The target is a bacterial four-helix bundle protein.

Target sequence: MKEESIIQKKSFAFAIEIYHLSKQLVAKKQFSIADQILRSGTSIGANVEEGHGGHSLKEFSLRISTAYKEAGETRYWLKLLMATGSLSEDQAGKLRTLSLEP

Starting nanobody (the binder), numbered sequentially along its chain: QVQLQESGGGLVQPGGSLRLSCTASESNIRINAMGWYRQISGKERELVARIVYLFNAPDYSDSVKGRFTITRDNTKNTVYLQMNSLKRGDTAVYYCNAFIEYYDNFYDIWGQGTQVTVSS

The two are predicted to dock like this:
């Protein structure tokens, strides 16, 4: 089938890590923030996927700008989880390696 | 106002190499993506290669995969396009593009274009 690009692979790997984090938060009964970060964090990759689909430059720009706004929201939630001790060092490292920095 | 400073390009024989560079002039912007599009005479402008900064990941058109490499220098707001194994079909005007965020707005900034001619 069609070869995945590097950005498709990285954004999907990031979404997987966000999914796992969300489930850990649910297990700790932190339902509201789990829902918020799942929505914003997985929307990054969804918008990257839509922008990558070979549409015009305008479609790419629209989708990438949306992905960046979702990344900003996700970054805020991650900072909050780190500050409250709810984000492990291992998970922070994995997310950082996938290029969503602080 | 953001300006793109382009360099590189020129005339080269088939099989040869060229290196393009592009630098964004402002230091207080957020660059979301940066790279090159090209316009082959008589055709629509098409993606060549770009880096989406969010994942620091390059994205290449199928026609250049394996031959072109895009890299960035984070300290200078600069990207480089190493173009190897050039073919006559690569002859085009190459436009640097930067997609930036400035004061919560998004802008596409274009360079003036650099001619690349592959001819014997």
């Amino acid at each position: 089938m069609k070869e995945e690009s590097i950005i498709q692979k990285k954004s999907f790997a990031f979404a997987i890590e966000i999914y796992h984090l969300s489930k850990q938060l649910v297990a700790k009964k932190q339902f509201s923030i789990a829902d918020q970060i799942l929505r914003s964090g997985t929307s990054i990759g969804a918008n990257v996927e839509e922008g990558h689909g070979g549409h015009s430059l305008k479609e790419f720009s629209l989708r990438i700008s949306t992905a960046y706004k979702e990344a900003g929201e996700t970054r805020y939630w991650l900072k909050l989880l780190m500050a409250t001790g709810s984000l492990s060092e291992d998970q922070a490292g994995k997310l950082r390696t996938l290029s969503l920095e602080p | 106002q953001v300006q793109l400073q382009e360099s590189g390009g020129g005339l080269v024989q088939p099989g040869g190499s060229l290196r393009l560079s592009c630098t964004a002039s402002e230091s207080n912007i957020r660059i979301n993506a940066m790279g090159w599009y090209r316009q082959i005479s008589g055709k629509e402008r098409e993606l060549v290669a770009r880096i989406v900064y969010l994942f620091n990941a390059p994205d290449y058109s199928d026609s250049v995969k394996g031959r072109f490499t895009i890299t960035r220098d984070n300290t200078k707001n600069t990207v480089y396009l190493q173009m190897n194994s050039l073919k006559r079909g690569d002859t085009a005007v190459y436009y640097c593009n930067a997609f930036i965020e400035y004061y919560d707005n998004f802008y596409d900034i274009w360079g003036q274009g650099t001619q690349v001619t592959v001819s014997s």

All structures and effects described here are model predictions, plausible but untested by experiment.

## Step 1: R50→W and Y53→M

These two CDR2 substitutions give a large predicted loss. Binder R50 rests against target F60, while Y53 only grazes target Y68. The model cannot place the variant reliably, so contacts offer no explanation, and the starting sequence remains the working design.

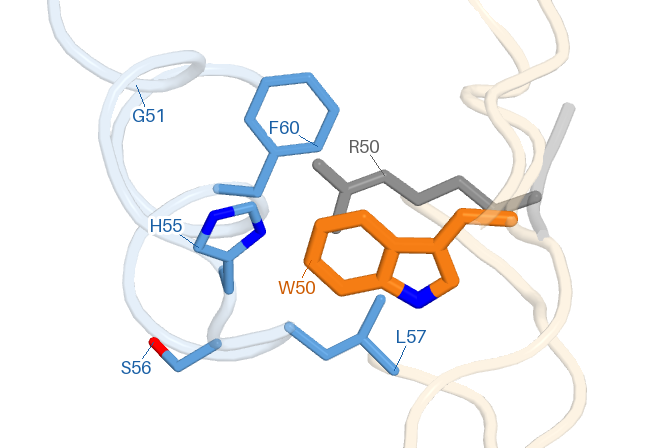
R50→W near target L57 and F60, with the old side chain gray, the new one orange and target residues blue. Only one of the repeated predictions is pictured each time, with dashes for its possible hydrogen bonds; only those that persist from model to model count as bonds in the text.

## Step 2: N32→D and N56→G

Predicted affinity is far lower. In CDR1, N32 lies against target Y68 and makes a backbone hydrogen bond to it; N56, in CDR2, hardly reaches target K10. A charge beside the aromatic ring or a looser loop could be costly, but no dependable pose emerges to show which.

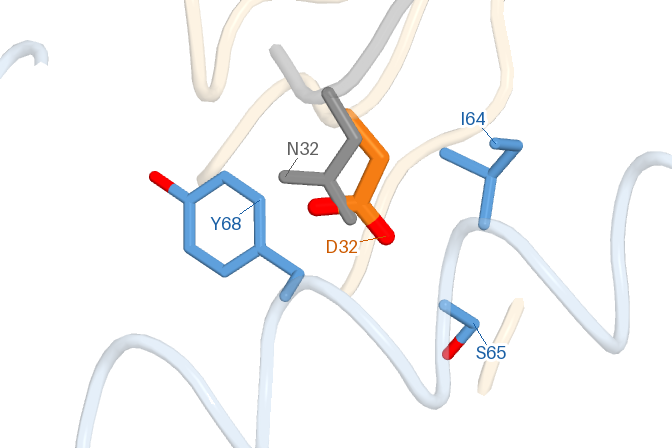
N32→D near target I64, S65 and Y68.

## Step 3: N32→G and R50→L

The result is a large predicted loss, with no trustworthy pose. Glycine removes the side chain facing target Y68, and leucine shortens the one on target F60. Both replacements of R50 have come with another substitution, so its own importance is unresolved.

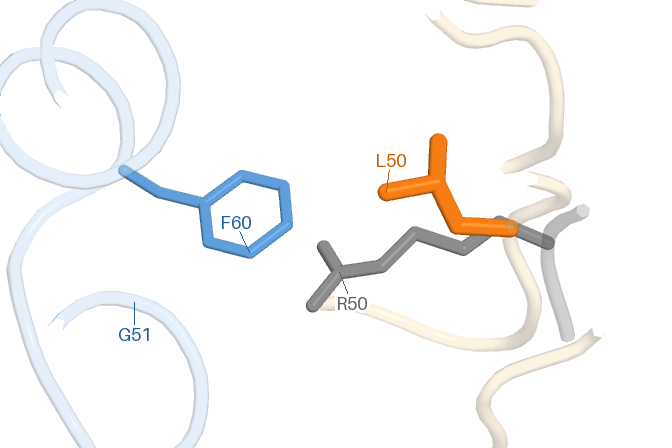
R50→L near target G51 and F60.

## Step 4: N32→L

This brings a predicted gain and enters the working design. Leucine gives up the backbone hydrogen bond to target Y68 but packs against both Y68 and I64, a nonpolar patch that probably suits it better than an amide. Binder L54 loses its hold on Y68, while R30 now packs and hydrogen-bonds there and escapes the like charge of target R75.

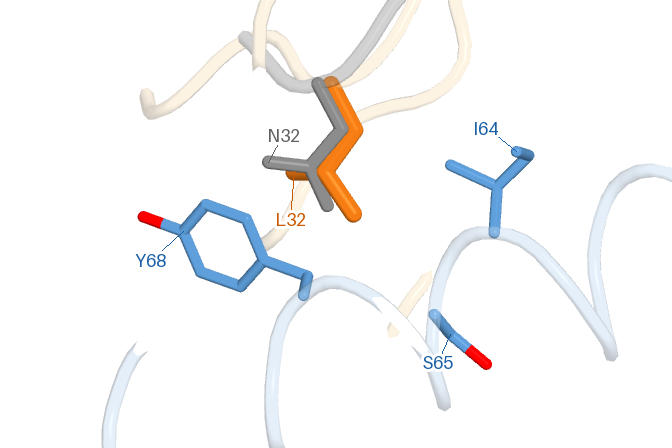
N32→L beside target I64, S65 and Y68.

## Step 5: L32→I and F99→W

Predicted affinity is lower. Isoleucine keeps leucine's partners, and in CDR3 tryptophan hydrogen-bonds to target S61 and S65, which phenylalanine only packed against. However, binder R30 loses its bond to target Y68 and A33 leaves target F60. The bulkier ring may disturb its neighbors.

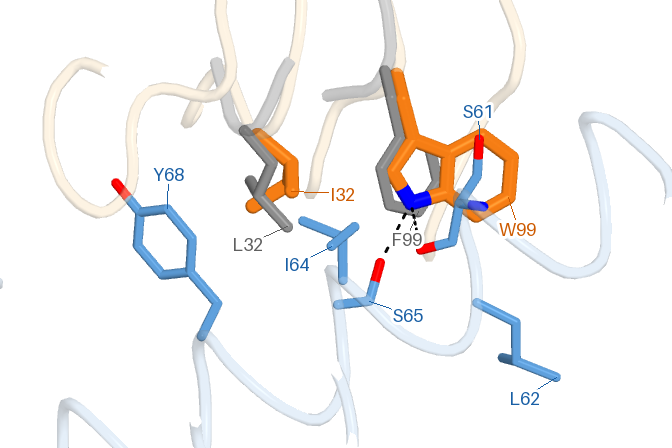
L32→I and F99→W near target S61, I64, S65 and Y68.

## Step 6: A33→Y and F99→N

The pair produces a predicted loss. Both new side chains hydrogen-bond to target S61, but F99's packing on S61 and S65 disappears, as do the contacts of binder L32 with target I64 and binder Y37 with target L57. Exposed serines already bond to water, so new bonds there may not repay lost packing.

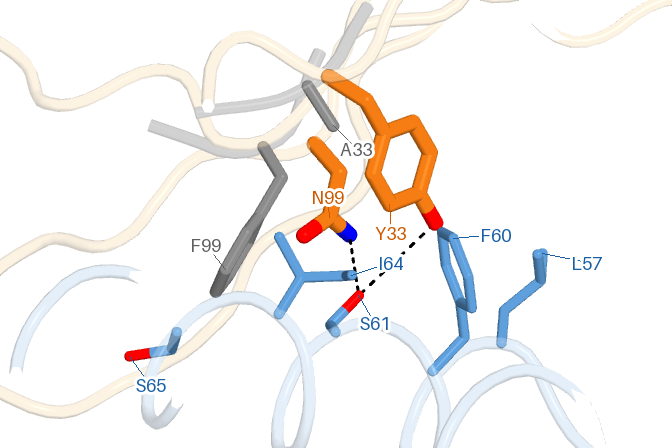
A33→Y and F99→N near target L57, F60 and S61.

## Step 7: D108→E

Lengthening this CDR3 acid lowers predicted affinity. Aspartate packs on target L57 and hydrogen-bonds to S61, whereas glutamate merely brushes L57. Binder F99 also trades target S65 for F60, and R30 returns near target R75, so the cost may lie in wider rearrangement.

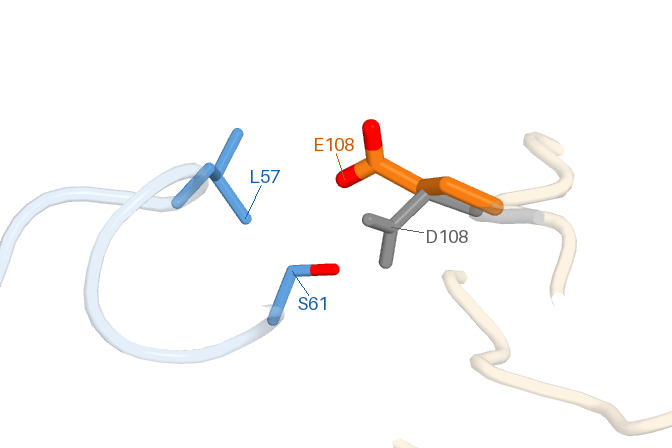
D108→E beside target L57 and S61.

## Step 8: V52→W and N56→Y

A large predicted loss follows. In CDR2, tryptophan meets the same target residues as valine (I7, F60 and I64), and tyrosine stays at the fringe of target K10. The pose shifts, pulling binder R30 off target Y68 and L32 off target I64. Either substitution could be responsible.

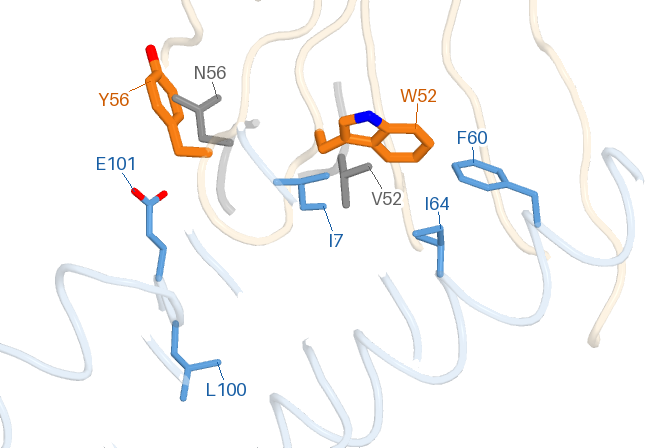
V52→W and N56→Y with target I7, F60, I64 and L100.

## Step 9: L54→I and D108→S

Predicted affinity is essentially unchanged, and the working design stays as it is. Position 54 keeps target A67, trades A71 for Y68, and replaces a backbone hydrogen bond to target L100 with packing. Serine drops D108's bond to target S61, so that bond is either dispensable or compensated here.

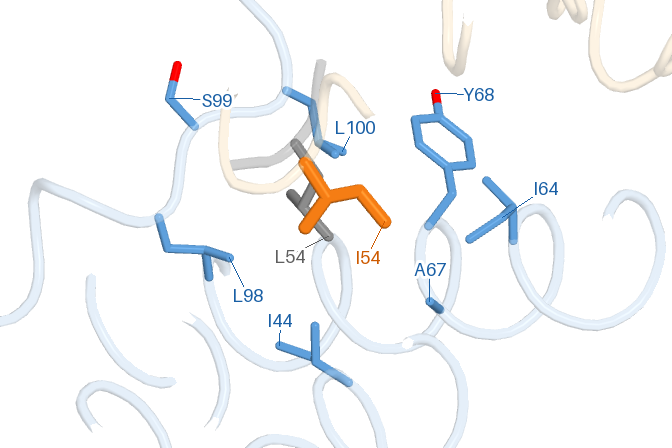
L54→I among target A67, Y68 and L100.

## Step 10: A33→V and A57→L

Enlarging both alanines causes a large predicted loss. Valine adds target I64 to its F60 contact, and leucine adds target K10 to I6 and I7. Yet binder L32 loses target I64, V52 loses F60, and F55 loses its backbone hydrogen bond to K10. The added bulk seems to displace better contacts.

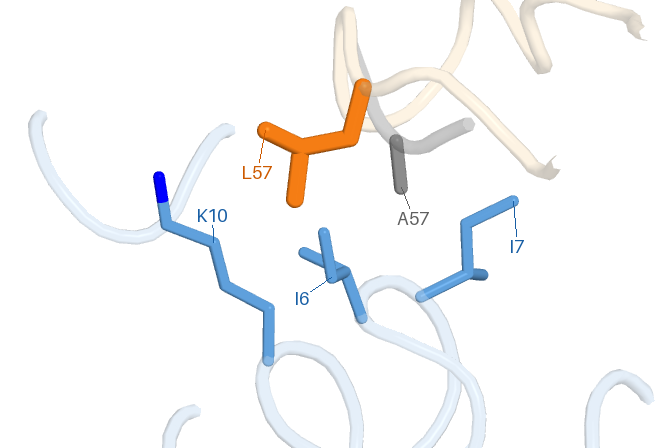
A57→L beside target I6, I7 and K10.

## Step 11: L32→V and F106→Q

Predicted affinity falls sharply. Valine reaches target I64 but no longer Y68, while in CDR3 glutamine replaces packing on target S65 and K69 with a hydrogen bond to S65. Binder A33 and F99 lose packing too, suggesting that too much nonpolar contact is surrendered.

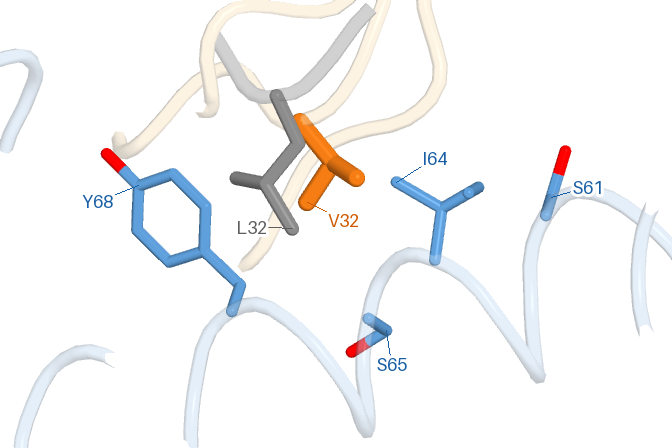
L32→V near target I64, S65 and Y68.

## Step 12: L32→V and V52→K

This combination is a large predicted loss, without a credible pose. Besides shortening residue 32, it puts a charge where valine sits among target I7, F60 and I64. Burying lysine without an acidic partner is probably expensive.

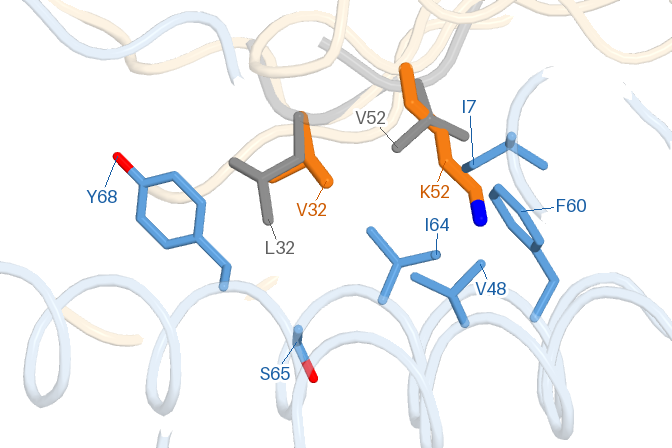
L32→V and V52→K laid onto the earlier pose, near target I7, F60, I64 and Y68.

## Step 13: L54→H and P58→R

Predicted affinity is much lower, and the binder's placement is uncertain. L54 packs on target A67 and A71, and P58, also in CDR2, on target I6. Polar replacements may suit these surfaces poorly, and removing proline may loosen the loop.

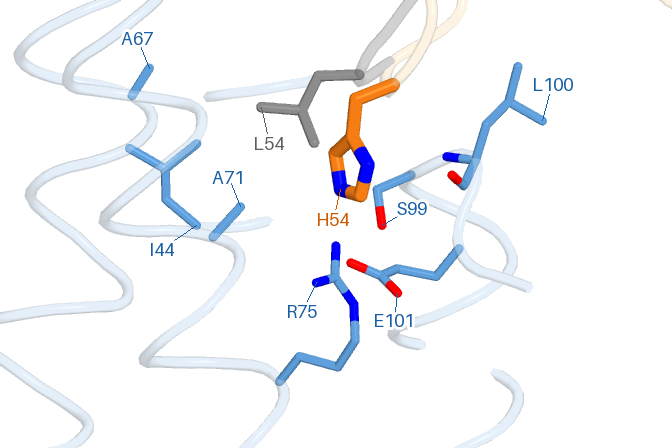
L54→H laid onto the earlier pose, near target A67, A71 and L100.

## Step 14: V52→W and E101→D

Together these yield a predicted gain, and both join the working design. Tryptophan retains target I7, F60 and I64. In CDR3, binder E101 scarcely met target Y68, but aspartate hydrogen-bonds to target S65. As the pose shifts, binder D104 forms a salt bridge with target K69 and L54 reaches target I7, apparently outweighing contacts lost by R30, L32 and A33.

Step 8 contained the same tryptophan, so its companion matters, though neither is tested alone.

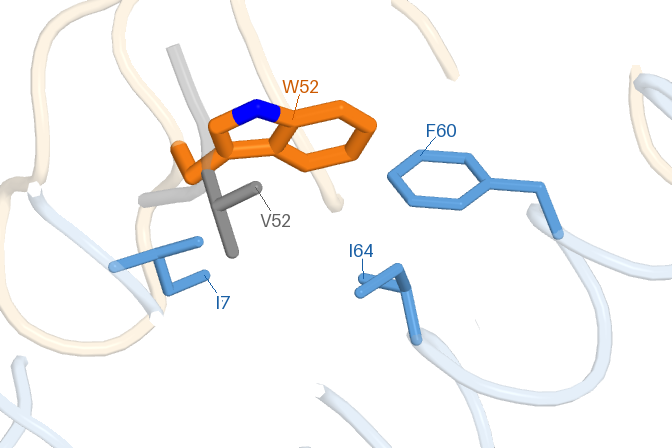
V52→W against target I7, F60 and I64.

## Step 15: L32→I and F106→I

Predicted affinity is higher, and both are carried forward. Residue 32 moves from target S65 and Y68 to S61 and S65, while residue 106 keeps target S61 and L62 but releases S65. Binder W52, L54 and F99 gain packing on target S61, I64 and L57, respectively. The compact isoleucines may let the loops settle closer; given step 5, any benefit of I32 depends on its surroundings.

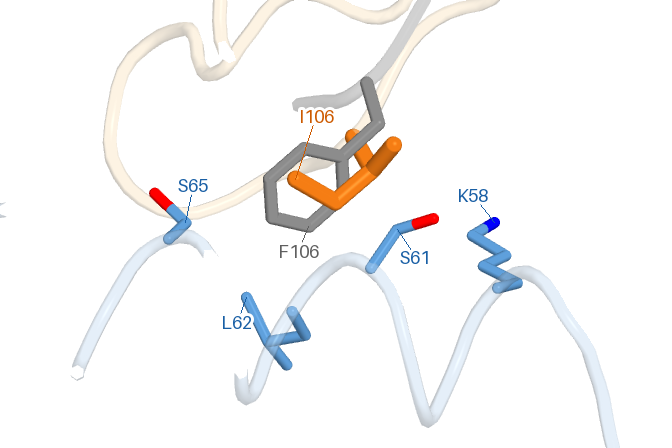
F106→I near target S61, L62 and S65.

## Step 16: I32→L and W52→I

The model gives a predicted loss. Tryptophan spans target I7, L57, F60, S61 and I64, whereas isoleucine reaches only V48 and F60. The pose shifts and L32 returns to target I64 and Y68, but binder Y53 leaves Y68 and L54 leaves I7. This arrangement probably relies on the broad ring.

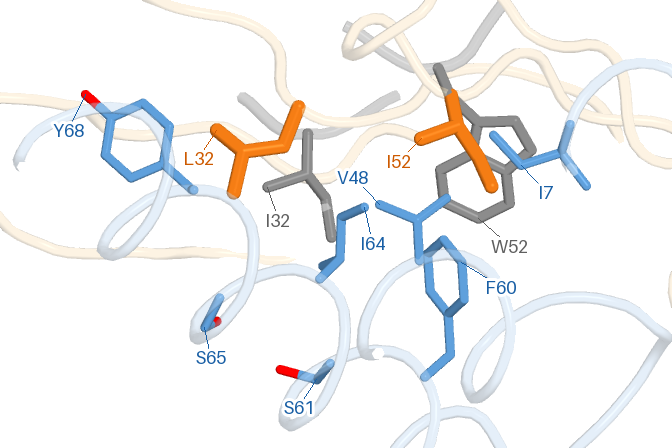
W52→I and I32→L near target I7, V48, F60, I64 and Y68.

## Step 17: F55→D and I106→M

Predicted affinity drops steeply, leaving no reliable pose. In CDR2, F55 nestles among target K10, S11, F14, I44, L98 and S99, with a backbone hydrogen bond to K10. Aspartate in this largely nonpolar pocket seems a likelier cause than methionine beside target S61 and L62.

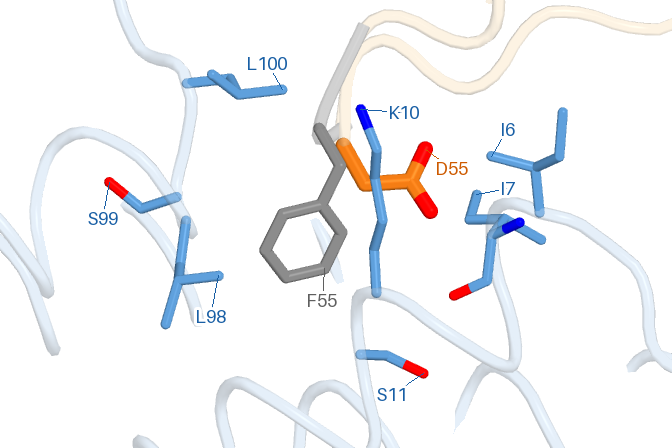
F55→D laid onto the earlier pose, near target K10, S11, L98 and S99.

## Step 18: L54→E and F55→L

The outcome is a large predicted loss, and the model settles on no pose. Glutamate introduces charge where L54 packs among target I7, I44, I64, A67 and Y68, and leucine may underfill F55's pocket. Their effects cannot be separated.

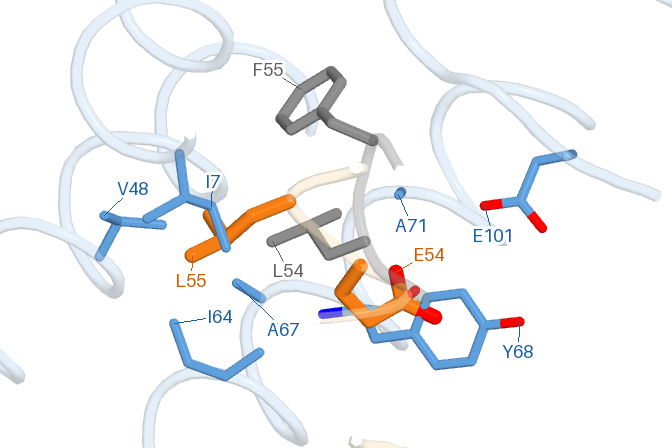
L54→E and F55→L laid onto the earlier pose, near target I7, I64, A67 and Y68.

## The resulting design

The design from step 15 is the best overall. It carries N32→I, V52→W, E101→D and F106→I, with a confidently modelled interface and far higher predicted affinity than the start.

Final sequence: QVQLQESGGGLVQPGGSLRLSCTASESNIRIIAMGWYRQISGKERELVARIWYLFNAPDYSDSVKGRFTITRDNTKNTVYLQMNSLKRGDTAVYYCNAFIDYYDNIYDIWGQGTQVTVSS

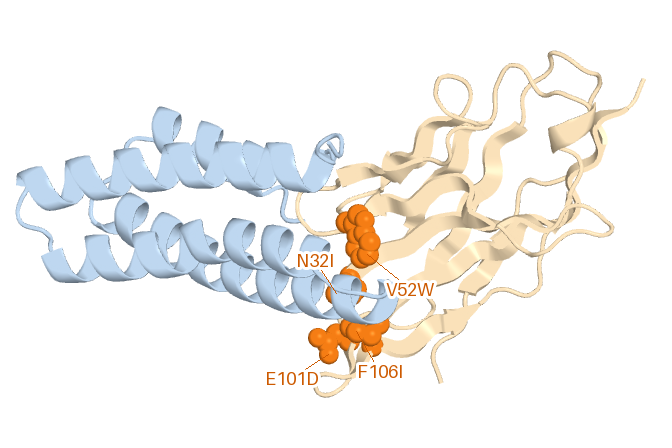
The final complex, with the target pale blue, the binder pale orange and the changed side chains as orange spheres.

## What the target wants

The predictions favor a hydrophobic CDR2 core: binder W52 across target I7, F60 and I64, a branched aliphatic residue at 54 against target A67 and Y68, and F55 in the pocket by target F14, I44 and L98. Around target L57, S61, L62 and S65, they favor packing from binder I32, F99 and I106, with leucine useful at 32 in the earlier pose. Acidic residues at binder 101 and 104 complete the interface, both forming salt bridges with target K69.

The predictions discourage charge at binder 52, 54 or 55, enlarging the alanines at 33 and 57, and exchanging packing at 99 or 106 for hydrogen bonds to serines. Most of this evidence comes from paired substitutions, so it supports combinations more firmly than individual residues.